Interface changes in a nanobody against a nucleotidyl transferase domain protein

The surface covered by the nanobody consisted of a helical face bearing aromatic, hydrophobic and charged side chains, a tryptophan in the loop after it, and a neighboring strand. It belonged to a polymerase nucleotidyl transferase domain-containing protein from unclassified Candidatus Margulisiibacteriota, and the sequence used may represent just one domain. All structures and binding outcomes here were predictions, with no measured affinities behind them.

Target sequence: MKLKSKYLKRIKEIYQRYHPLSIYLYGSYAYGTPTKDSDIDLLVITDKDEKETYKNIMHDLWDFEVPVELVVYNAEHIKEKMGWNLMIKQILKKGILIDGQAIS

Starting nanobody: QVQLQESGGGLVQPGGSLRLSCAASGSTSKDNTMGWYRQTPGNQRELVATISSGGKADYADSLKGRFTISRENAENTVYLQMNSLKPEDTAIYYCKYMYLIFNTKPKHYWGQGTQVTVSS

Co-folded model of the target and the binder:
Amino acid sequence: MKLKSKYLKRIKEIYQRYHPLSIYLYGSYAYGTPTKDSDIDLLVITDKDEKETYKNIMHDLWDFEVPVELVVYNAEHIKEKMGWNLMIKQILKKGILIDGQAIS
Amino acid sequence: QVQLQESGGGLVQPGGSLRLSCAASGSTSKDNTMGWYRQTPGNQRELVATISSGGKADYADSLKGRFTISRENAENTVYLQMNSLKPEDTAIYYCKYMYLIFNTKPKHYWGQGTQVTVSS
């Protein structure tokens, strides 16, 4: 994981505030070589409304120093996508579980 | 494209009050966050306050209690009420707009700024 500790702390605050099922880090900060133009890529799995969770988290990350790409799915959507979506399969297998429980 | 128009800046004595306004127009979205930053010469922009389209407000810790952010969604307008102003509040105040679409990268827009000067 190539994520500065101050960013990791801010991301872990999402778990404390919204209690999602899982937060995964993926992309270059998890398993690649991030550049100055790289986004922090997060997958949040929730048992609550996806759109409201997305809005609340993006509001909290408004002032983040590095651009964040956030994707939010509920557990039912993740279970369905695990059967066919190659990006989701890769995230769940190779992504870094920042907080919460692994989905498998 | 979103365009932002700030207003309400000016000269005020210490202890005075000002109310800033920022109106968003153009291709706005229902799901957005608006807020205020301020900047003095030679320094980075400093976050002042944010408010989501749902009404959730957050403030910089040092300014809590003196400044209040509010919004009027029907007009896509955000307000910053600044009370008990001090000379150190002198800055250019910038409105910022964050355009949200579910599970996509947000877009950010900045206003041109409005000057607030607190005379000492």

Residues were numbered sequentially along each chain, not by an antibody scheme. Each mutant was made from the incumbent, the best design up to that point, and compared with it.

1. Binder Lys56 to Arg changed a CDR2 residue that formed a salt bridge with target Asp60, lay near target Arg17, and met target His59 through packing and a backbone hydrogen bond. The change was predicted to strengthen binding, and the mutant became the incumbent. Arginine kept the salt bridge and packing, lost the backbone bond and gained a hydrogen bond to target Tyr18. Its broad guanidinium group probably served several partners at once, outweighing the nearby like charge.

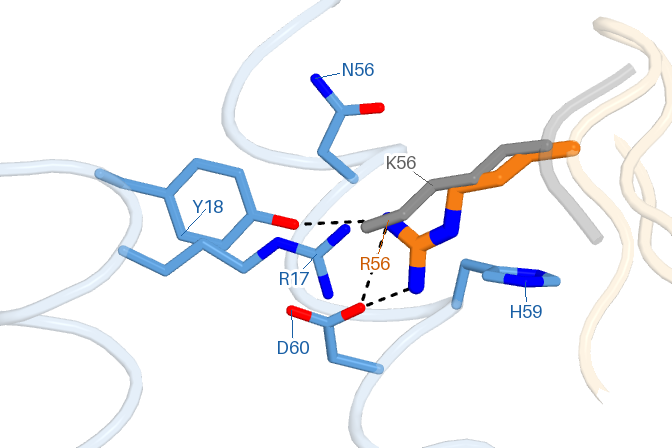
Binder Lys56 to Arg, with the old side chain gray, the new one orange, and target Arg17, Tyr18, His59 and Asp60 blue. In every panel, a dashed line is a polar contact in that particular model; some don't hold up in repeat predictions, and the text doesn't count them.

2. Binder Thr33 to Val in CDR1 came with Ser53 to Asp in CDR2. The threonine had hydrogen bonded to target His59 and rested against target Trp62, while the serine had no lasting contact. The calculation favored the pair, and both were carried forward. Valine packed against both rings, and aspartate formed a salt bridge with target Lys55, although binder Ser52 and Asp58 lost interactions with target His59. Nonpolar packing, the new charge pair or both could have supplied the gain.

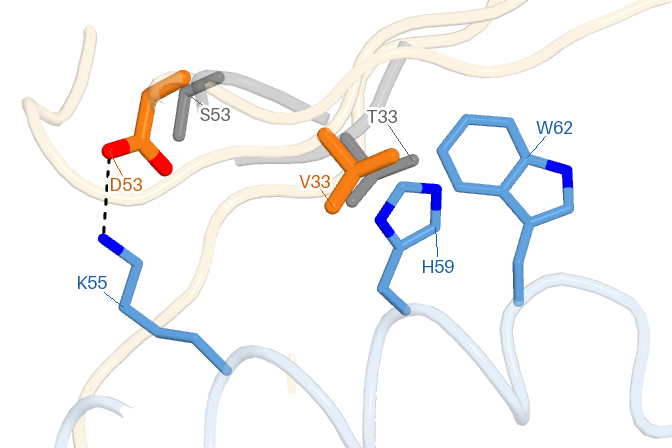
Binder Thr33 to Val and Ser53 to Asp, with target Lys55, His59 and Trp62.

3. Binder Ile51 to His in CDR2 was paired with Asn103 to Asp in CDR3. The isoleucine had only grazed target His59, whereas the asparagine lay against target Val71 and hydrogen bonded to the backbone of target Val72. The result was a large predicted loss. Aspartate retained both strand contacts and added a hydrogen bond to target Tyr73, histidine stayed marginal, and binder Leu100 left target Lys55. These contacts did not explain so large a loss or single out either change.

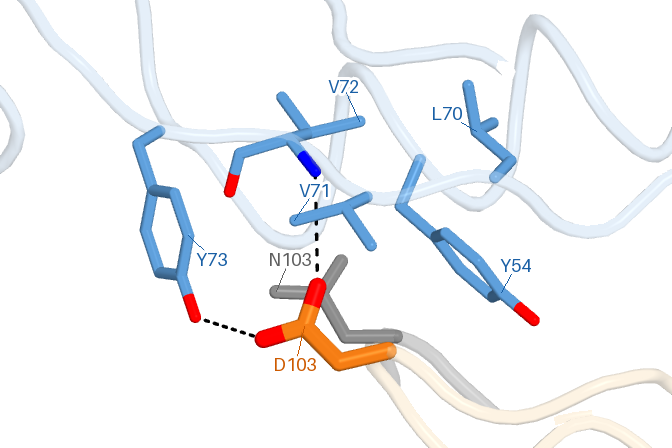
Binder Asn103 to Asp, with target Val71, Val72 and Tyr73.

4. Binder Asn103 to Tyr replaced the same asparagine, which met the target strand at Val71 and Val72. This was predicted to weaken binding. The ring packed against target Val71 and Tyr73, but the hydrogen bond to the strand backbone disappeared, as did packing between binder Phe102 and target Glu50. A small, neutral amide seemed to suit the strand better than added bulk.

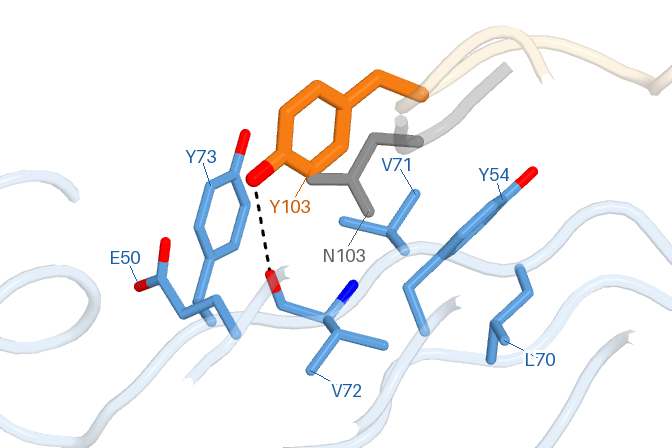
Binder Asn103 to Tyr, with target Glu50, Val71, Val72 and Tyr73.

5. Binder Arg56 to Ser was combined with Phe102 to Trp in CDR3. The arginine had engaged target Tyr18, His59, Asp60 and the Asn56 backbone, and the phenylalanine had covered target Glu50, Lys51 and Tyr54. The mutant was strongly disfavored by the calculation. Tryptophan kept the old packing and also reached target Tyr73 and the Val72 backbone, but serine merely brushed target His59. Losing the arginine network was the likelier cause, though the tryptophan was never tested alone.

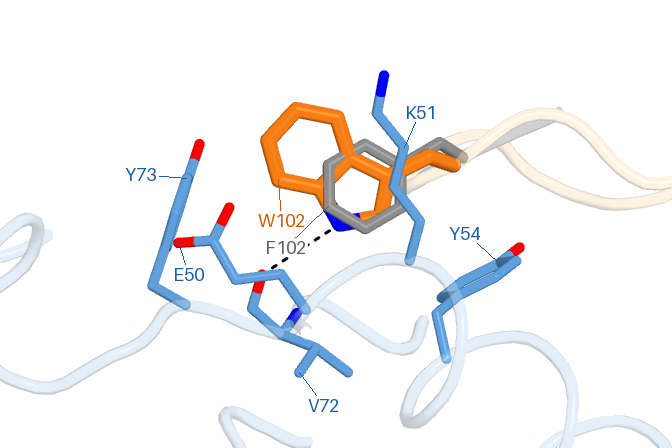
Binder Phe102 to Trp, with target Glu50, Lys51, Tyr54, Val72 and Tyr73.

6. Binder Leu100 to Lys altered a CDR3 side chain nestled among target Tyr54, Lys55 and Met58. It was predicted to destabilize the complex greatly. No reliable binding arrangement emerged. The likely problem was a positive charge entering a largely nonpolar patch beside a target lysine.

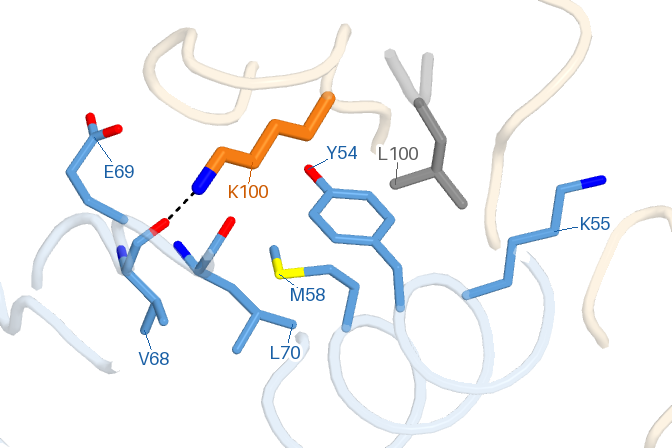
Binder Leu100 to Lys, with target Tyr54, Lys55 and Met58.

7. Binder Asp31 to Gly removed a CDR1 side chain that formed salt bridges with target Lys51 and Lys55 and packed against the latter. Predicted binding was essentially unchanged, and the incumbent stayed. Glycine made no persistent contact, suggesting that these bridges were worth little overall, as is common where water competes for exposed charges.

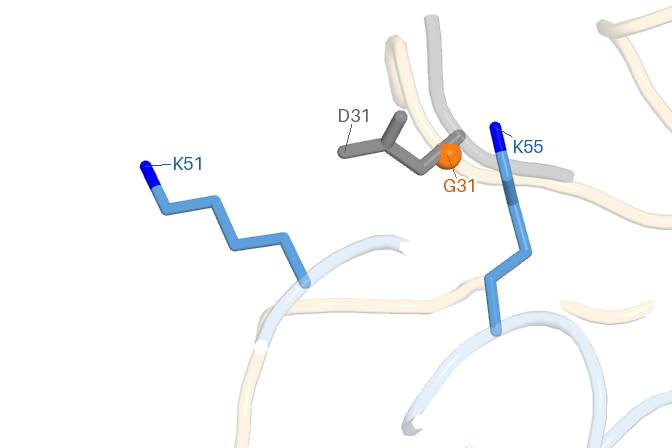
Binder Asp31 to Gly, with target Lys51 and Lys55.

8. Binder Asp31 to Gln came with Thr104 to Val in CDR3. The aspartate had paired with the two target lysines, and the threonine backbone had hydrogen bonded to target Tyr54. The pair was expected neither to help nor to hurt, and was not kept. Glutamine packed against target Lys55 without salt bridges, while valine preserved the backbone bond. Neither the acidic charge nor the threonine hydroxyl appeared essential.

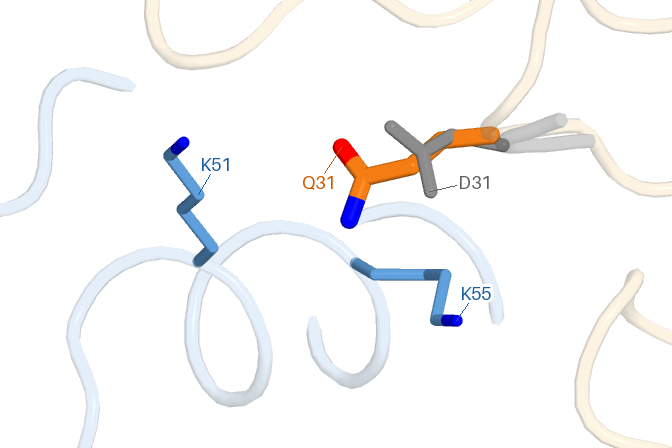
Binder Asp31 to Gln, with target Lys51 and Lys55.

9. Binder Arg56 to Trp put an aromatic ring where arginine had linked target Tyr18, Asn56, His59 and Asp60. The calculation disfavored it. Tryptophan still leaned on target His59 but made neither the salt bridge nor the hydrogen bonds. Packing alone apparently could not replace those polar interactions.

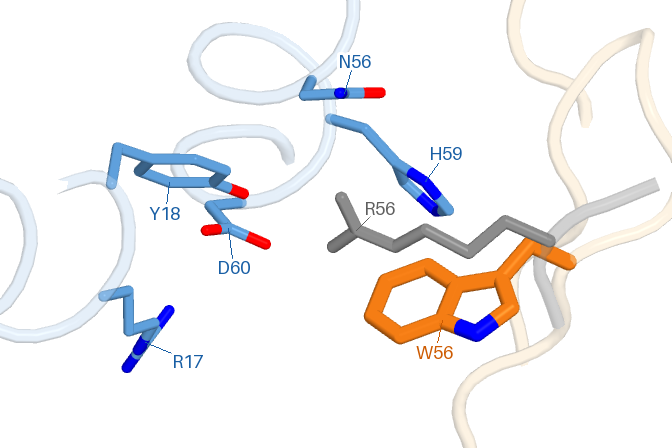
Binder Arg56 to Trp, with target Tyr18, Asn56, His59 and Asp60.

10. Binder Pro106 to Gly removed a CDR3 ring that rested on target Met58. This gave a predicted gain, and the mutant became the incumbent. Glycine only skimmed target Tyr54, and binder Leu47 lost its packing against target Trp62, so the contacts offered no explanation. Freedom from proline's backbone constraint may have let the loop settle with less strain.

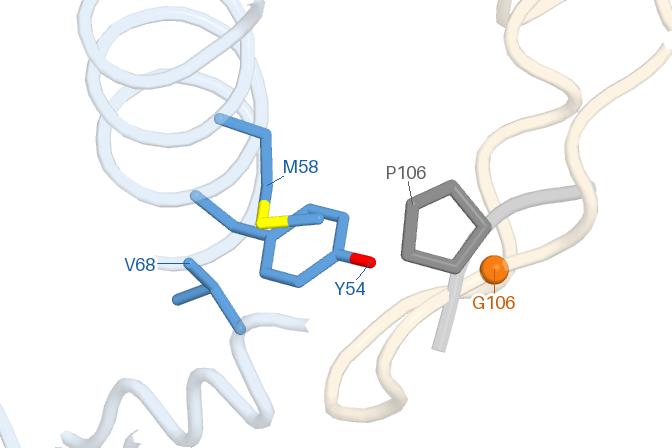
Binder Pro106 to Gly, with target Tyr54, Met58 and Val68.

11. Binder Gly35 to Ser in CDR1 was joined by Ser52 to His in CDR2. The old residues had made only glancing contact with target Trp62 and His59, respectively. The mutant was predicted to weaken binding sharply. The new histidine hydrogen bonded to target His59 and packed against both rings, while binder Val33 lost its hold on them and binder Ser35 had no stable partner. Histidine may have displaced the valine, or serine may have crowded the nanobody's own structure.

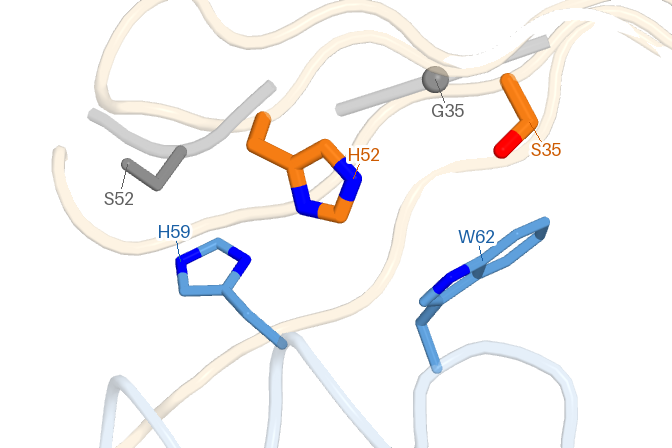
Binder Ser52 to His and Gly35 to Ser, with target His59 and Trp62.

12. Binder Gly35 to Thr changed only the glycine at the fringe of target Trp62. It was expected to hurt badly. The mutant could not be placed on the target with confidence. Together with the serine-bearing mutant, this suggested that the position had little room for a side chain.

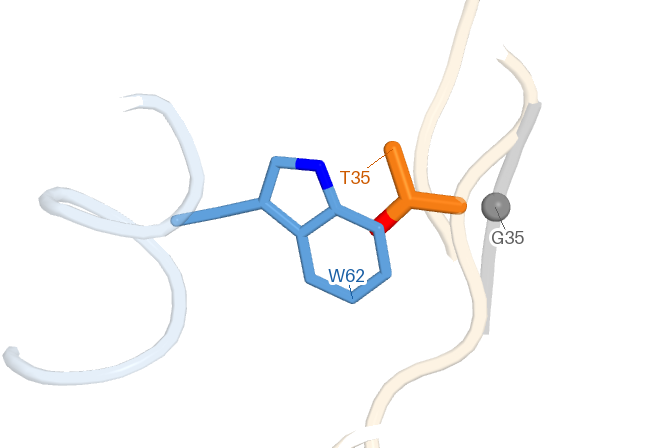
Binder Gly35 to Thr, laid onto the earlier design's pose, with target Trp62.

13. Binder Asp58 to Ser in CDR2 accompanied Gly106 to Leu. The aspartate had sat near the like charge of target Asp60, and the glycine had scarcely reached target Tyr54. A large predicted loss followed, and the modelled complex was too uncertain to assign contacts. Poor tolerance of bulk at binder position 106 would fit the preference for glycine over proline, but the serine could also have been responsible.

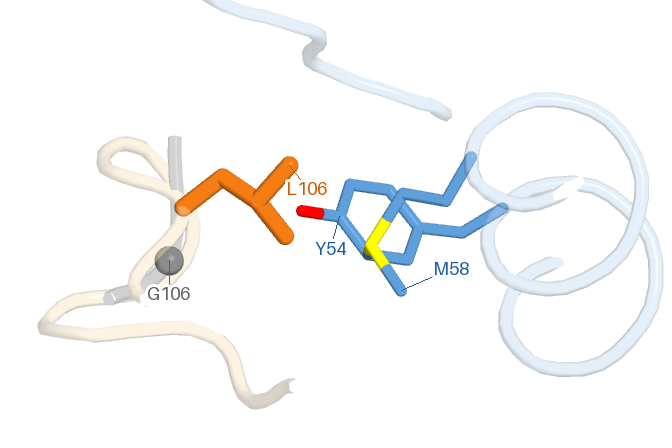
Binder Gly106 to Leu, with target Tyr54 and Met58.

14. Binder Arg56 to Glu reversed the charge of the residue that paired with target Asp60 and contacted target Tyr18, Asn56 and His59. It was predicted to destabilize the complex severely. No dependable pose was found. Repulsion from target Asp60 probably outweighed any attraction to target Arg17, consistent with the smaller penalty for neutral tryptophan.

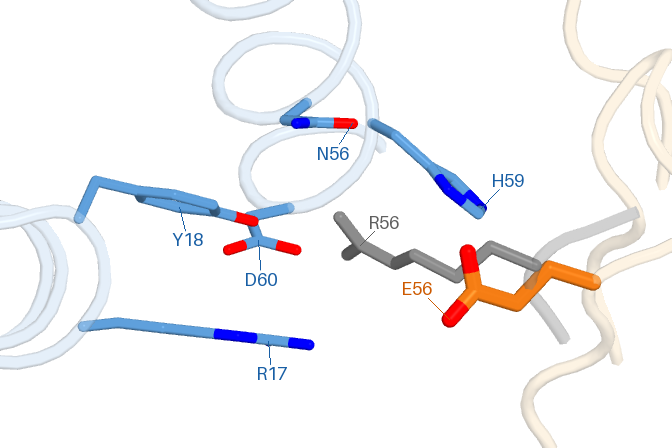
Binder Arg56 to Glu, with target Arg17, Tyr18, His59 and Asp60.

15. Binder Tyr97 to Asn shortened a CDR3 residue that hardly met target Trp62. The calculation showed no clear preference, so the incumbent remained. Asparagine made no consistent target contact. Elsewhere, binder Val33, Arg45 and Leu47 gained interactions around target Trp62 and Asp63, while binder Asp31 and Asp53 each lost a salt bridge and binder Tyr37 lost a hydrogen bond. These shifts may have cancelled out.

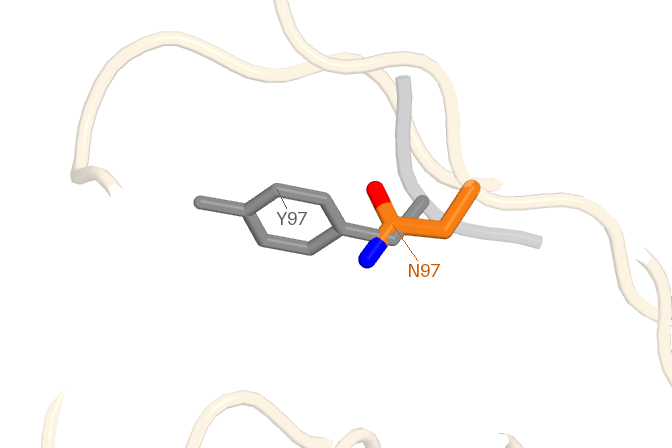
Binder Tyr97 to Asn, with no target residue close enough to be drawn.

16. Binder Lys105 to Asn neutralized a CDR3 residue that formed a salt bridge with target Asp39. The change was expected to hurt and was not kept. Asparagine hydrogen bonded to that aspartate and, through its backbone, to target Glu69. These neutral bonds seemed a poorer match for the acidic site than a full positive charge.

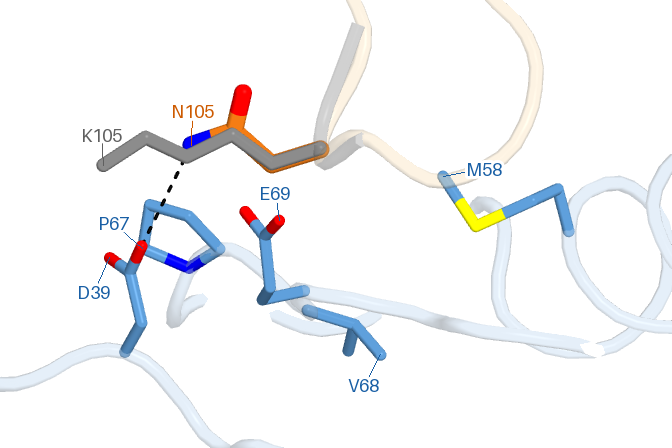
Binder Lys105 to Asn, with target Asp39 and Glu69.

The best design was mutant 10, carrying Thr33 to Val, Ser53 to Asp, Lys56 to Arg and Pro106 to Gly. It showed a large predicted gain over the starting nanobody, and its interface was modelled with confidence.

Final nanobody: QVQLQESGGGLVQPGGSLRLSCAASGSTSKDNVMGWYRQTPGNQRELVATISDGGRADYADSLKGRFTISRENAENTVYLQMNSLKPEDTAIYYCKYMYLIFNTKGKHYWGQGTQVTVSS

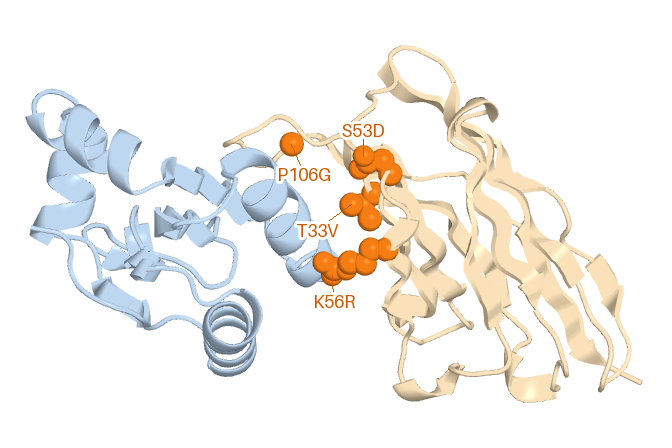
The whole final complex, with the target pale blue, the binder pale orange and the side chains that differ from the start as orange spheres.

Overall, the predictions favored nonpolar packing at the center of this surface, with matched charges around it. Binder Met98, Leu100 and Phe102 covered the target helix around Tyr54 and Met58, while binder Val33, Tyr37 and Thr50 gathered around target Trp62. At the edges, the calculation preferred arginine at binder position 56, facing target Asp60 and Tyr18, lysine at 105, facing target Asp39, and asparagine at 103, bonded to the target strand. Binder Val33 and Asp53 were favored as a pair, and glycine fared best at binder positions 35 and 106, whereas positions 31, 97 and 104 tolerated the changes tried. On the binder, the predictions argued against a positive charge at 100, loss of the positive charge at 56 or 105, a bulky ring at 103, and added bulk at 35.